# A Minibinder Against an Enterococcal Spx/MgsR Protein

The target was an Spx/MgsR family RNA polymerase-binding regulatory protein from Enterococcus: MIKVYYLSKTNSGRTAMRWLENHNLEYVDRKITKKNPIKVHEIKKILALAENGFDDLINARTKKFQALEINENECSTEYLIGILIQNPSVIKLPIIIDEKKIVIGFNEREIRCFLSKEYRRTQLLDSGSYYLEE

The starting design was a 74-residue helical minibinder: DEEEEQEELFREIEREFEEALERGDLDEMKRLLKRVGRMFMDGDLQMSQYKAYRKFKRQYRRAREEQEEEEEEQ

Backbone model:
Amino acid sequence: MIKVYYLSKTNSGRTAMRWLENHNLEYVDRKITKKNPIKVHEIKKILALAENGFDDLINARTKKFQALEINENECSTEYLIGILIQNPSVIKLPIIIDEKKIVIGFNEREIRCFLSKEYRRTQLLDSGSYYLEE
Amino acid sequence: DEEEEQEELFREIEREFEEALERGDLDEMKRLLKRVGRMFMDGDLQMSQYKAYRKFKRQYRRAREEQEEEEEEQ
Repeated sequence: MIKVYYLSKTNSGRTAMRWLENHNLEYVDRKITKKNPIKVHEIKKILALAENGFDDLINARTKKFQALEINENECSTEYLIGILIQNPSVIKLPIIIDEKKIVIGFNEREIRCFLSKEYRRTQLLDSGSYYLEE
Repeated sequence: DEEEEQEELFREIEREFEEALERGDLDEMKRLLKRVGRMFMDGDLQMSQYKAYRKFKRQYRRAREEQEEEEEEQ
């Protein structure tokens, strides 16, 4: 089951969910809020799939993250995870994830990894390969 | 104490992984990665340990891909 992590103010989160809907992909809407913050186990699952670990997850260019002045080399993983939980705006979002795959941010090419092999083949035929059906 | 014991355990795993990598023992590398992955998922790591863990995962992936390429050429 695909899950989409997002904050309410982001346009890219809505775009990602619309893309999934347009491609008939079921997903769970996982909105990060103060009443339902992202949890430690959720971040650890994300980190397990993220190719570059925290570098894929942290938007280090945000003024919020820079103001925290964190020395990543001198902290523990759970300390840094706690910072992300308390400051979700520094997380690169949306995060689209299932049991095996992850896409961080909306990227139309990358998000296609959630399409089945059969669906992707059919899309290629419909978009420009009508001659091949014969 | 427990923190010192974890640091010693991690250094032992690092040595074992480097030895397994040198001899091409993919099964041992995978076993060691699963062990550190459990330490991360169930507990806490220092960032230096986490970065070493990520490095080991990349090394294992490369070694596995090289073995698969050699088998395909046969």

The site on the target combined hydrophobic helical residues (Leu47, Ala48, Phe54, Leu80, Ile81) with Lys44, Thr77, Glu78 and two loops, Ala50 to Gly53 and Glu72 to Ser76. The binder faced it with its second and third helices and the loop between them.

All structures were predicted, and effects on binding were computed from them rather than measured. Each mutant was compared with its parent, the best design up to that point.

## 1. Positions 47 and 51

The binder's Met47 lay against the target's Phe54, Glu72, Cys75, Thr77 and Leu80, and its Lys51 hydrogen-bonded to Asn73. Changing methionine 47 to tyrosine and lysine 51 to serine left a weaker predicted binder.

Tyr47 kept the backbone bond to the target's Cys75 but no longer packed against Cys75 or Thr77, and Ser51 made no lasting contact. A rigid ring may have fitted less well than flexible methionine, though the lost hydrogen bond could also have been responsible.

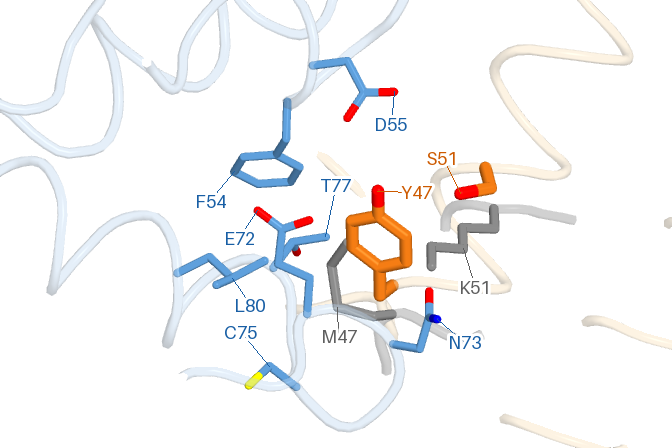
Methionine 47 to tyrosine and lysine 51 to serine near the target's Phe54, Asn73 and Cys75, with old side chains gray, new ones orange and target residues blue. In every panel, a dashed line is a polar contact in that particular model; only those that persist from model to model count as bonds in the text.

## 2. Positions 1 and 61

Two changes were made: aspartate 1 to serine, away from the interface, and arginine 61 to phenylalanine, where the arginine had formed a salt bridge with the target's Glu51. The predicted outcome was an improvement, and the mutant became the parent.

Neither new residue touched the target steadily. The salt bridge was evidently dispensable, but the contacts did not explain the gain.

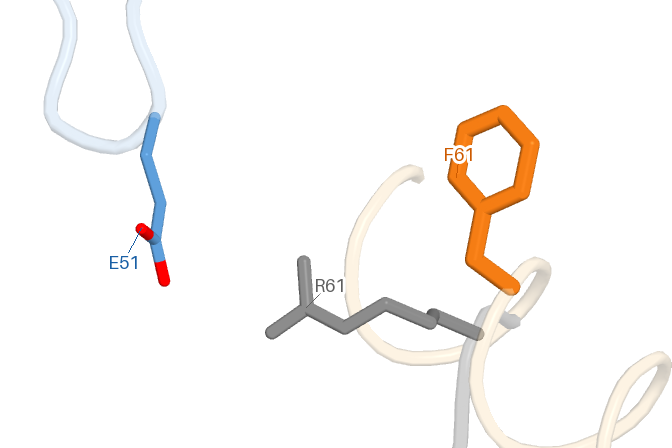
Arginine 61 to phenylalanine, with the target's Glu51.

## 3. Positions 40 and 46

The binder's Phe40 rested on the target's Lys44, Leu47 and Thr77, while its Gln46 grazed Cys75 and Ser76. With phenylalanine 40 changed to lysine and glutamine 46 to asparagine, the design was expected to bind far less strongly.

No reliable complex emerged. A likely cause was the exchange of a hydrophobic ring for a positive charge beside the target's Lys44.

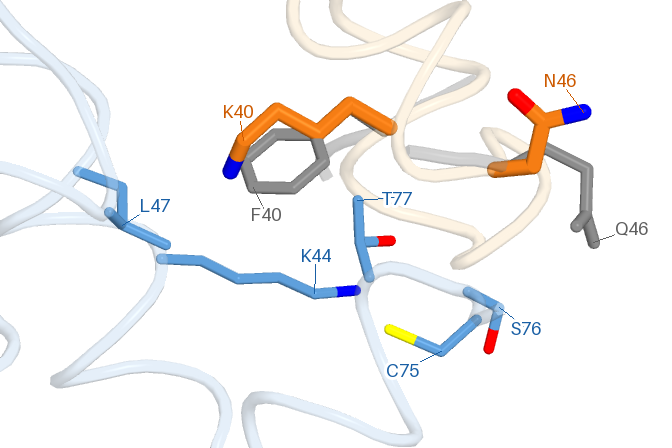
Phenylalanine 40 to lysine and glutamine 46 to asparagine, laid onto the parent's pose by the target's Lys44, Leu47 and Ser76.

## 4. Positions 27, 44 and 57

The binder's Asp44 hydrogen-bonded to the target's Ser76, Thr77 and the backbone of Glu78, close to that glutamate's like charge. Its Lys57 brushed Ala48, and its Asp27 was free. The sequence containing aspartate 27 to glutamate, aspartate 44 to glutamine and lysine 57 to arginine bound with about unchanged tightness in the model, so the parent stayed.

Gln44 lost the aspartate's contacts, while Arg57 bonded to the backbone of the target's Ala48. That bond and relief of charge repulsion may have offset the loss.

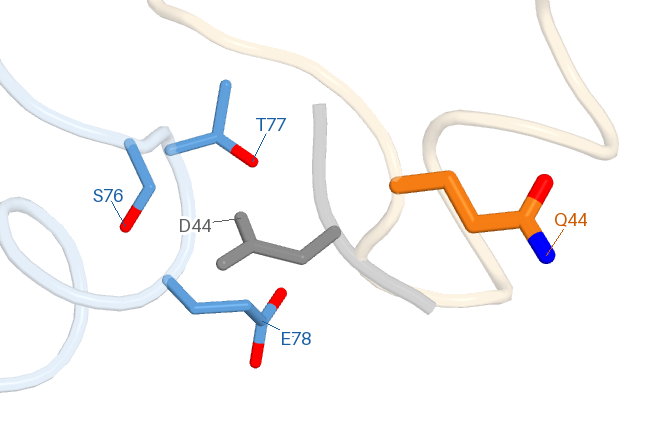
Aspartate 44 to glutamine, with the target's Ser76, Thr77 and Glu78.

## 5. Positions 44 and 45

Next to Asp44, the binder's Leu45 held the target's Thr77 through backbone hydrogen bonds. Aspartate 44 to glutamate and leucine 45 to lysine were evaluated together, and the result was a far looser predicted binder.

Its placement was uncertain. Glutamate may have kept the repulsion from the target's Glu78 while losing aspartate's bonding geometry, or leucine may have been needed to shape the loop.

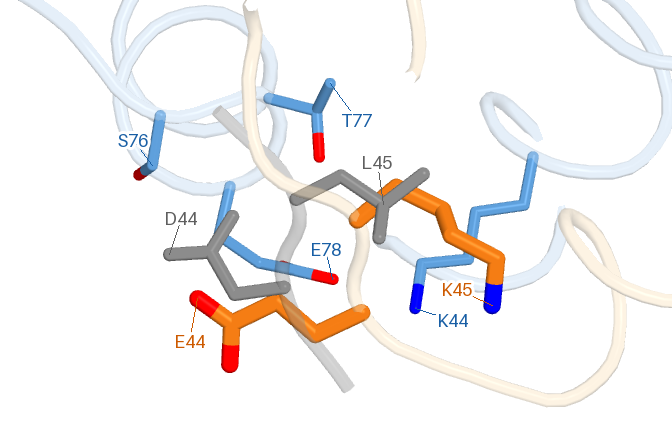
Aspartate 44 to glutamate and leucine 45 to lysine, near the target's Ser76, Thr77 and Glu78.

## 6. Positions 47 and 54

The binder's Met47 occupied the patch around the target's Phe54 and Leu80, and its Arg54 lay on Gly53, bonding to the backbones of Ala50 and Glu51. Methionine 47 to tryptophan with arginine 54 to phenylalanine left a much weaker predicted binder.

The model could not place it with confidence. Either ring may have been too bulky for its site.

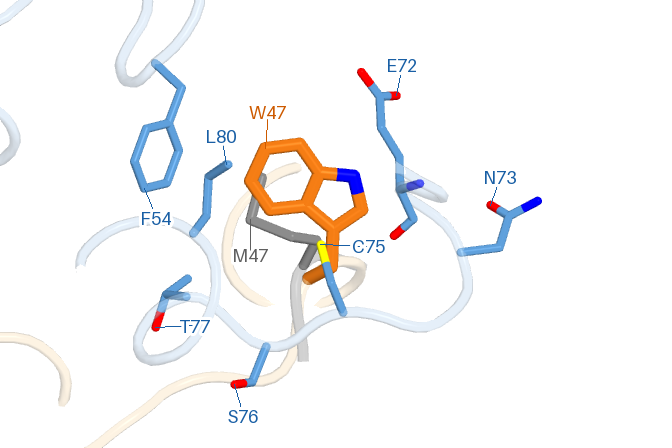
Methionine 47 to tryptophan, among the target's Phe54, Cys75, Thr77 and Leu80.

## 7. Positions 40 and 57

The changes were phenylalanine 40 to leucine, where the ring had covered the target's Leu47, and lysine 57 to glutamate, at a glancing contact with Ala48. The computed outcome was a steep decline.

No dependable pose was found. Leucine may have covered too little surface, and glutamate may have been repelled by the backbone carbonyls near the target's Ala48.

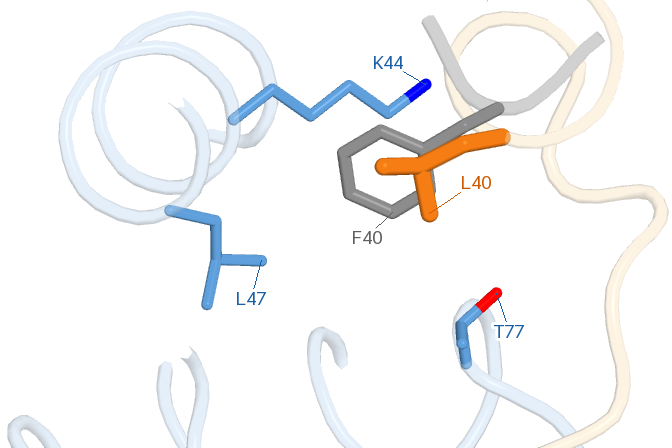
Phenylalanine 40 to leucine, with the target's Lys44, Leu47 and Thr77.

## 8. Positions 46 and 47

The binder's Gln46 skimmed the target's Cys75 and Ser76, beside the closely packed Met47. Given glutamine 46 to threonine and methionine 47 to alanine, the design was predicted to bind much less strongly.

The docking became unreliable, plausibly because alanine left the surface over the target's Phe54 and Leu80 unfilled.

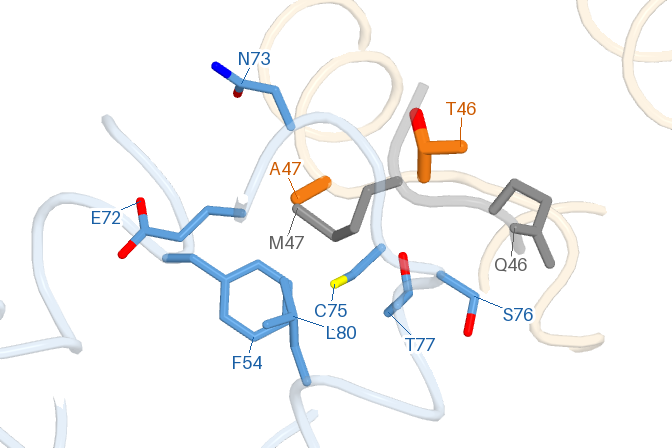
Glutamine 46 to threonine and methionine 47 to alanine, near the target's Phe54, Cys75 and Leu80.

## 9. Positions 40, 47 and 54

The binder's Phe40 and Met47 both packed against the target's Thr77, and its Arg54 against Gly53. The sequence containing phenylalanine 40 to tyrosine, methionine 47 to arginine and arginine 54 to glutamate bound far more loosely in the prediction.

No convincing complex formed. Added polarity at two hydrophobic contacts and a charge reversal near the target's Glu51 were all possible causes.

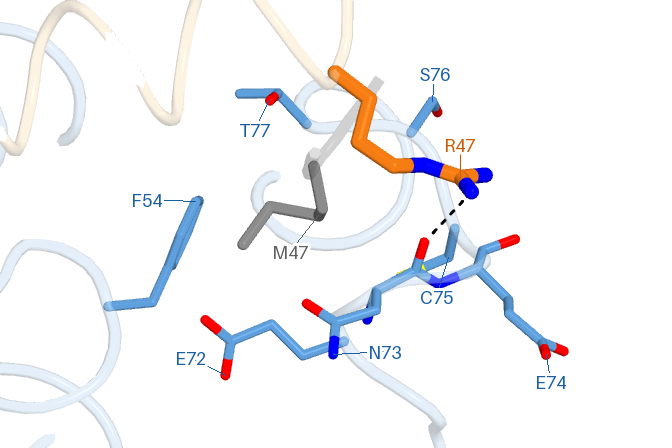
Methionine 47 to arginine, with the target's Phe54, Glu72, Cys75 and Thr77.

## 10. Positions 41 and 46

The binder's Met41 leaned on the target's Lys44, and its Gln46 lay lightly against Cys75 and Ser76. The pair evaluated was methionine 41 to leucine and glutamine 46 to aspartate, and it gave a much looser modelled binder.

The pose was unresolved. The modest original contacts did not explain so large an effect.

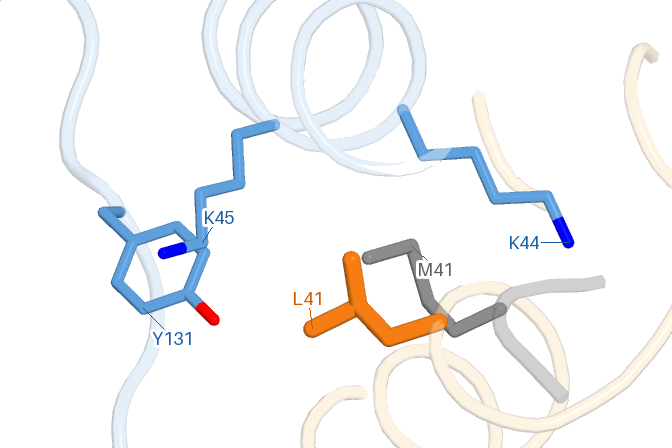
Methionine 41 to leucine, with the target's Lys44, Lys45 and Tyr131.

## 11. Positions 41, 45 and 50

The binder's Met41 touched the target's Lys44, its Leu45 bonded to Thr77, and its Tyr50 packed against Phe54 and Thr77. Methionine 41 to glutamine, leucine 45 to asparagine and tyrosine 50 to phenylalanine left a far weaker predicted binder.

It found no secure position. Making two hydrophobic residues polar may have unsettled the region around the binder's loop.

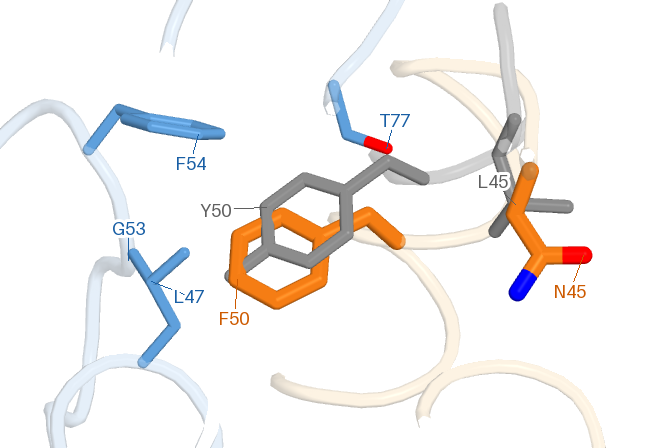
Leucine 45 to asparagine and tyrosine 50 to phenylalanine, near the target's Leu47, Phe54 and Thr77.

## 12. Positions 44, 45 and 54

Three changes were made: aspartate 44 to glycine and leucine 45 to lysine, both at the target's Thr77, and arginine 54 to methionine, over its Gly53. The predicted outcome was a large decline.

Lys45 formed a salt bridge with the target's Glu78, and Met54 packed along Glu51 to Gly53. However, the binder shifted, its Phe40 leaving Thr77 and its Met47 leaving Glu72. The new salt bridge apparently could not compensate for the disturbed fit.

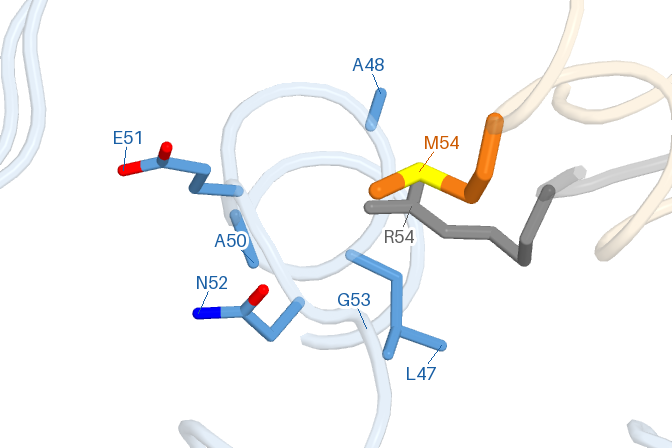
Arginine 54 to methionine, with the target's Glu51, Asn52 and Gly53.

## 13. Positions 40, 46 and 50

The binder's Phe40 and Tyr50 both met the target's Thr77, with Gln46 at the margin by Ser76. If edited by phenylalanine 40 to tyrosine, glutamine 46 to lysine and tyrosine 50 to alanine, the design was expected to bind far less strongly.

No trustworthy pose resulted. Removing the ring that lay on the target's Phe54 probably contributed.

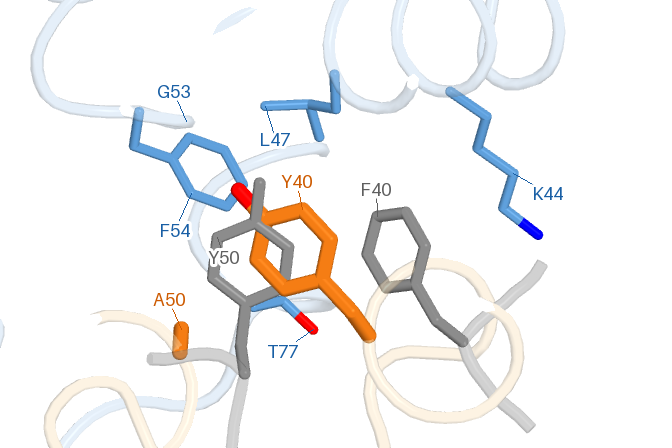
Phenylalanine 40 to tyrosine and tyrosine 50 to alanine, near the target's Leu47, Phe54 and Thr77.

## 14. Positions 46 and 54

The binder's Gln46 grazed the target's Ser76, and its Arg54 bonded to the backbones of Ala50 and Glu51. The sequence containing glutamine 46 to lysine and arginine 54 to glutamate was modelled as binding much more loosely.

The arrangement was again uncertain. Glutamate could not donate arginine's hydrogen bonds and brought a like charge toward the target's Glu51. Yet every mutant altering Gln46 had also fared badly, perhaps reflecting a role in loop shape.

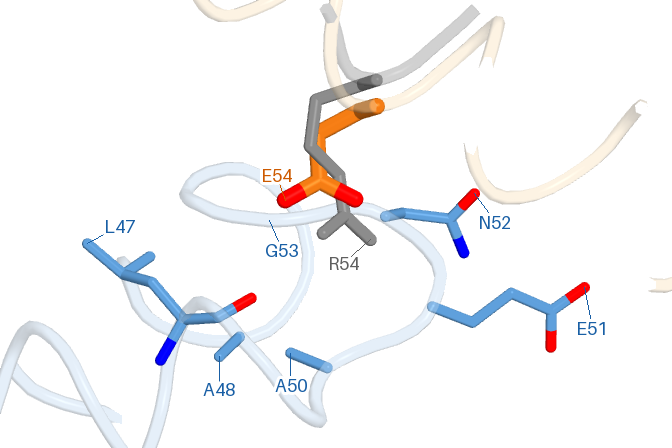
Arginine 54 to glutamate, with the target's Ala50, Glu51 and Gly53.

## 15. Positions 37 and 50

The binder's Gly37 had no steady contact, while its Tyr50 lay on the target's Phe54 and Thr77. Glycine 37 to leucine and tyrosine 50 to phenylalanine were evaluated, and the mutant, a tighter predicted binder, became the parent.

Phe50 preserved the ring's packing, suggesting that mutant 11 had suffered from its other substitutions. Leu37 lightly touched the target's Ala48 and Leu132, and the binder's Lys30, Leu33 and Lys34 engaged the target's C-terminal tail. Leucine may also have steadied the second helix, since it favors helices more than glycine does.

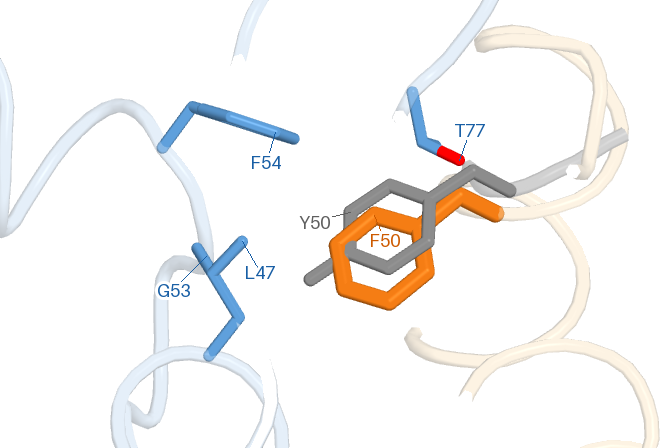
Tyrosine 50 to phenylalanine, with the target's Leu47, Phe54 and Thr77.

## 16. Positions 32, 42 and 54

The binder's Arg54 now bonded to the backbones of the target's Glu51 and Asn52, while its Leu32 and Asp42 had no steady contacts. Leucine 32 to alanine, aspartate 42 to lysine and arginine 54 to isoleucine left a roughly equal predicted binder, and the parent was retained.

Ile54 packed against the target's Asn52 and Gly53, and the binder's Arg58 picked up a hydrogen bond to Asn52. Arginine's own bonds at position 54 thus seemed replaceable.

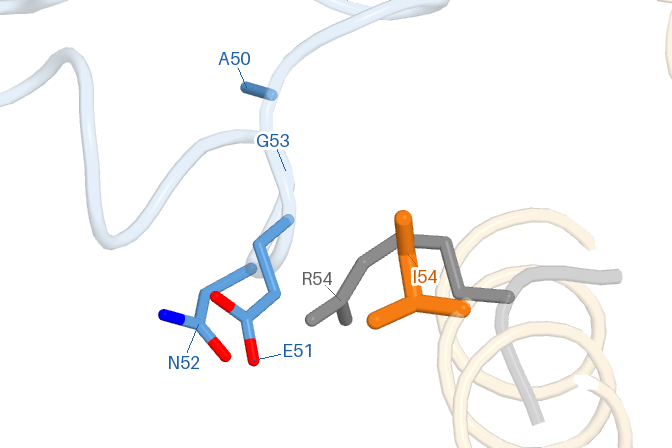
Arginine 54 to isoleucine, with the target's Glu51, Asn52 and Gly53.

## 17. Positions 51 and 64

The changes were lysine 51 to glutamine and arginine 64 to histidine, at residues that had formed a hydrogen bond with the target's Asn73 and a salt bridge with its Glu133, respectively. The computed outcome was a decline.

Both contacts disappeared. As in mutant 1, a shorter residue at position 51 apparently could not reach Asn73, although neither mutant isolated that loss.

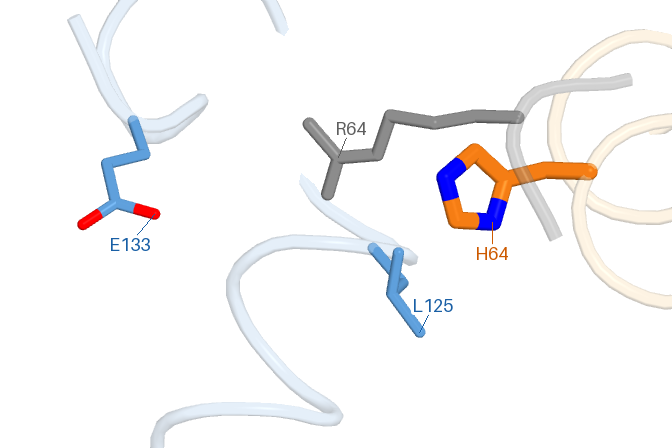
Arginine 64 to histidine, with the target's Leu125 and Glu133.

## 18. Positions 30, 54 and 57

The binder's Lys30 bonded to the target's tail at Glu133 and Glu134, its Arg54 to Glu51 and Asn52, and its Lys57 to Ala48 and Tyr130. With lysine 30 to leucine, arginine 54 to isoleucine and lysine 57 to arginine, the design was predicted to bind more strongly, and it became the parent.

Arg57 bonded to the backbones of the target's Ala48, Ala50 and Glu51, while Ile54 packed on Asn52 and Gly53 and Arg58 reached Asn52. Leu30 made no steady contact, and several tail contacts were lost, including Arg64's salt bridge. Ile54 and Arg57 had each appeared in a neutral mutant, so they may have worked together, with isoleucine leaving the loop's carbonyls free for arginine.

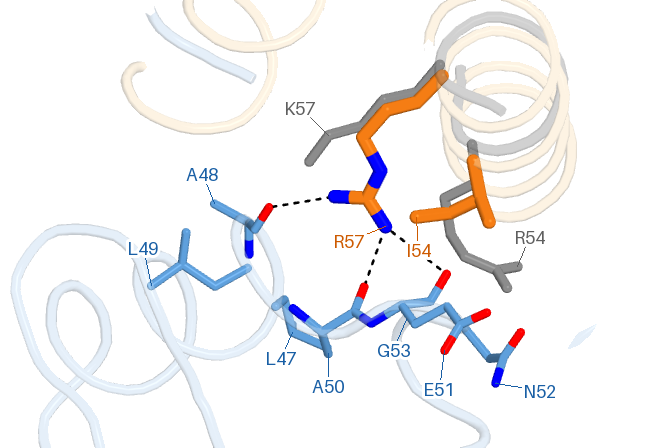
Arginine 54 to isoleucine and lysine 57 to arginine, along the target's Ala48 to Gly53.

## 19. Positions 45 and 61

The binder's Leu45 bonded through its backbone to the target's Thr77, and its Phe61 had no steady partner. The sequence containing leucine 45 to glutamate and phenylalanine 61 to proline was predicted to bind far more loosely.

No reliable complex remained. Proline may have broken the third helix, and glutamate may have been repelled by the target's Glu78.

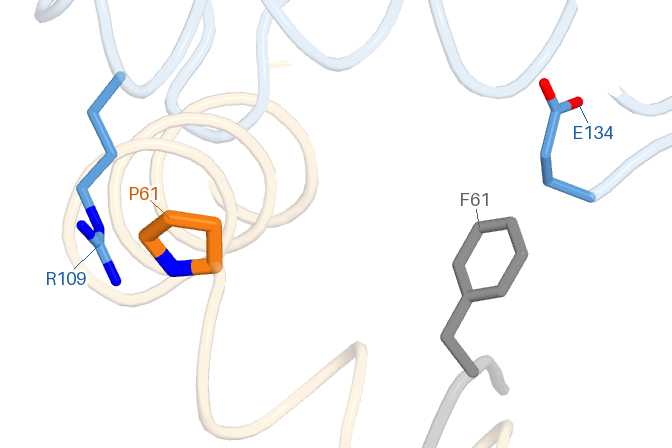
Phenylalanine 61 to proline, laid onto the parent's pose, with the target's Arg109 and Glu134.

## The final design

Mutant 18 was the best overall, with a confidently modelled interface and far better predicted binding than the starting design. It carried Ser1, Leu30, Leu37, Phe50, Ile54, Arg57 and Phe61.

Final sequence: SEEEEQEELFREIEREFEEALERGDLDEMLRLLKRVLRMFMDGDLQMSQFKAYIKFRRQYFRAREEQEEEEEEQ

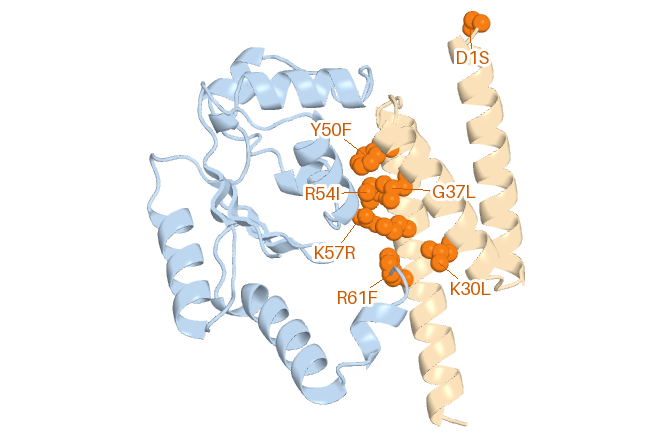
The final complex, with the target pale blue, the binder pale orange and side chains that differ from the start as orange spheres.

## What the target wants

The predictions favored a hydrophobic center: the binder's Phe40, Met47 and Phe50 over the target's Leu47, Phe54, Thr77, Leu80 and Ile81, flanked by Leu37 on Ala48 and Met41 on Lys44. Position 50 accepted tyrosine or phenylalanine, but every mutant replacing Phe40 or Met47 scored worse, whether the new side chain was smaller, larger or charged.

They also favored an intact binder loop, with Leu45 bonding through its backbone to the target's Thr77 and Gln46 preserved. Asp44 supplied further hydrogen bonds, though glutamine was tolerated in one combination. At the edges, the preferred arrangement was Lys51 reaching the target's Asn73, Ile54 lying on Asn52 and Gly53, and Arg57 and Arg58 donating hydrogen bonds along Ala48 to Asn52. Peripheral salt bridges appeared dispensable.

The predictions argued against polar residues at binder position 45, glutamate at 54 or 57, and proline in the third helix. Since substitutions always came in combination, each of these preferences remained an inference.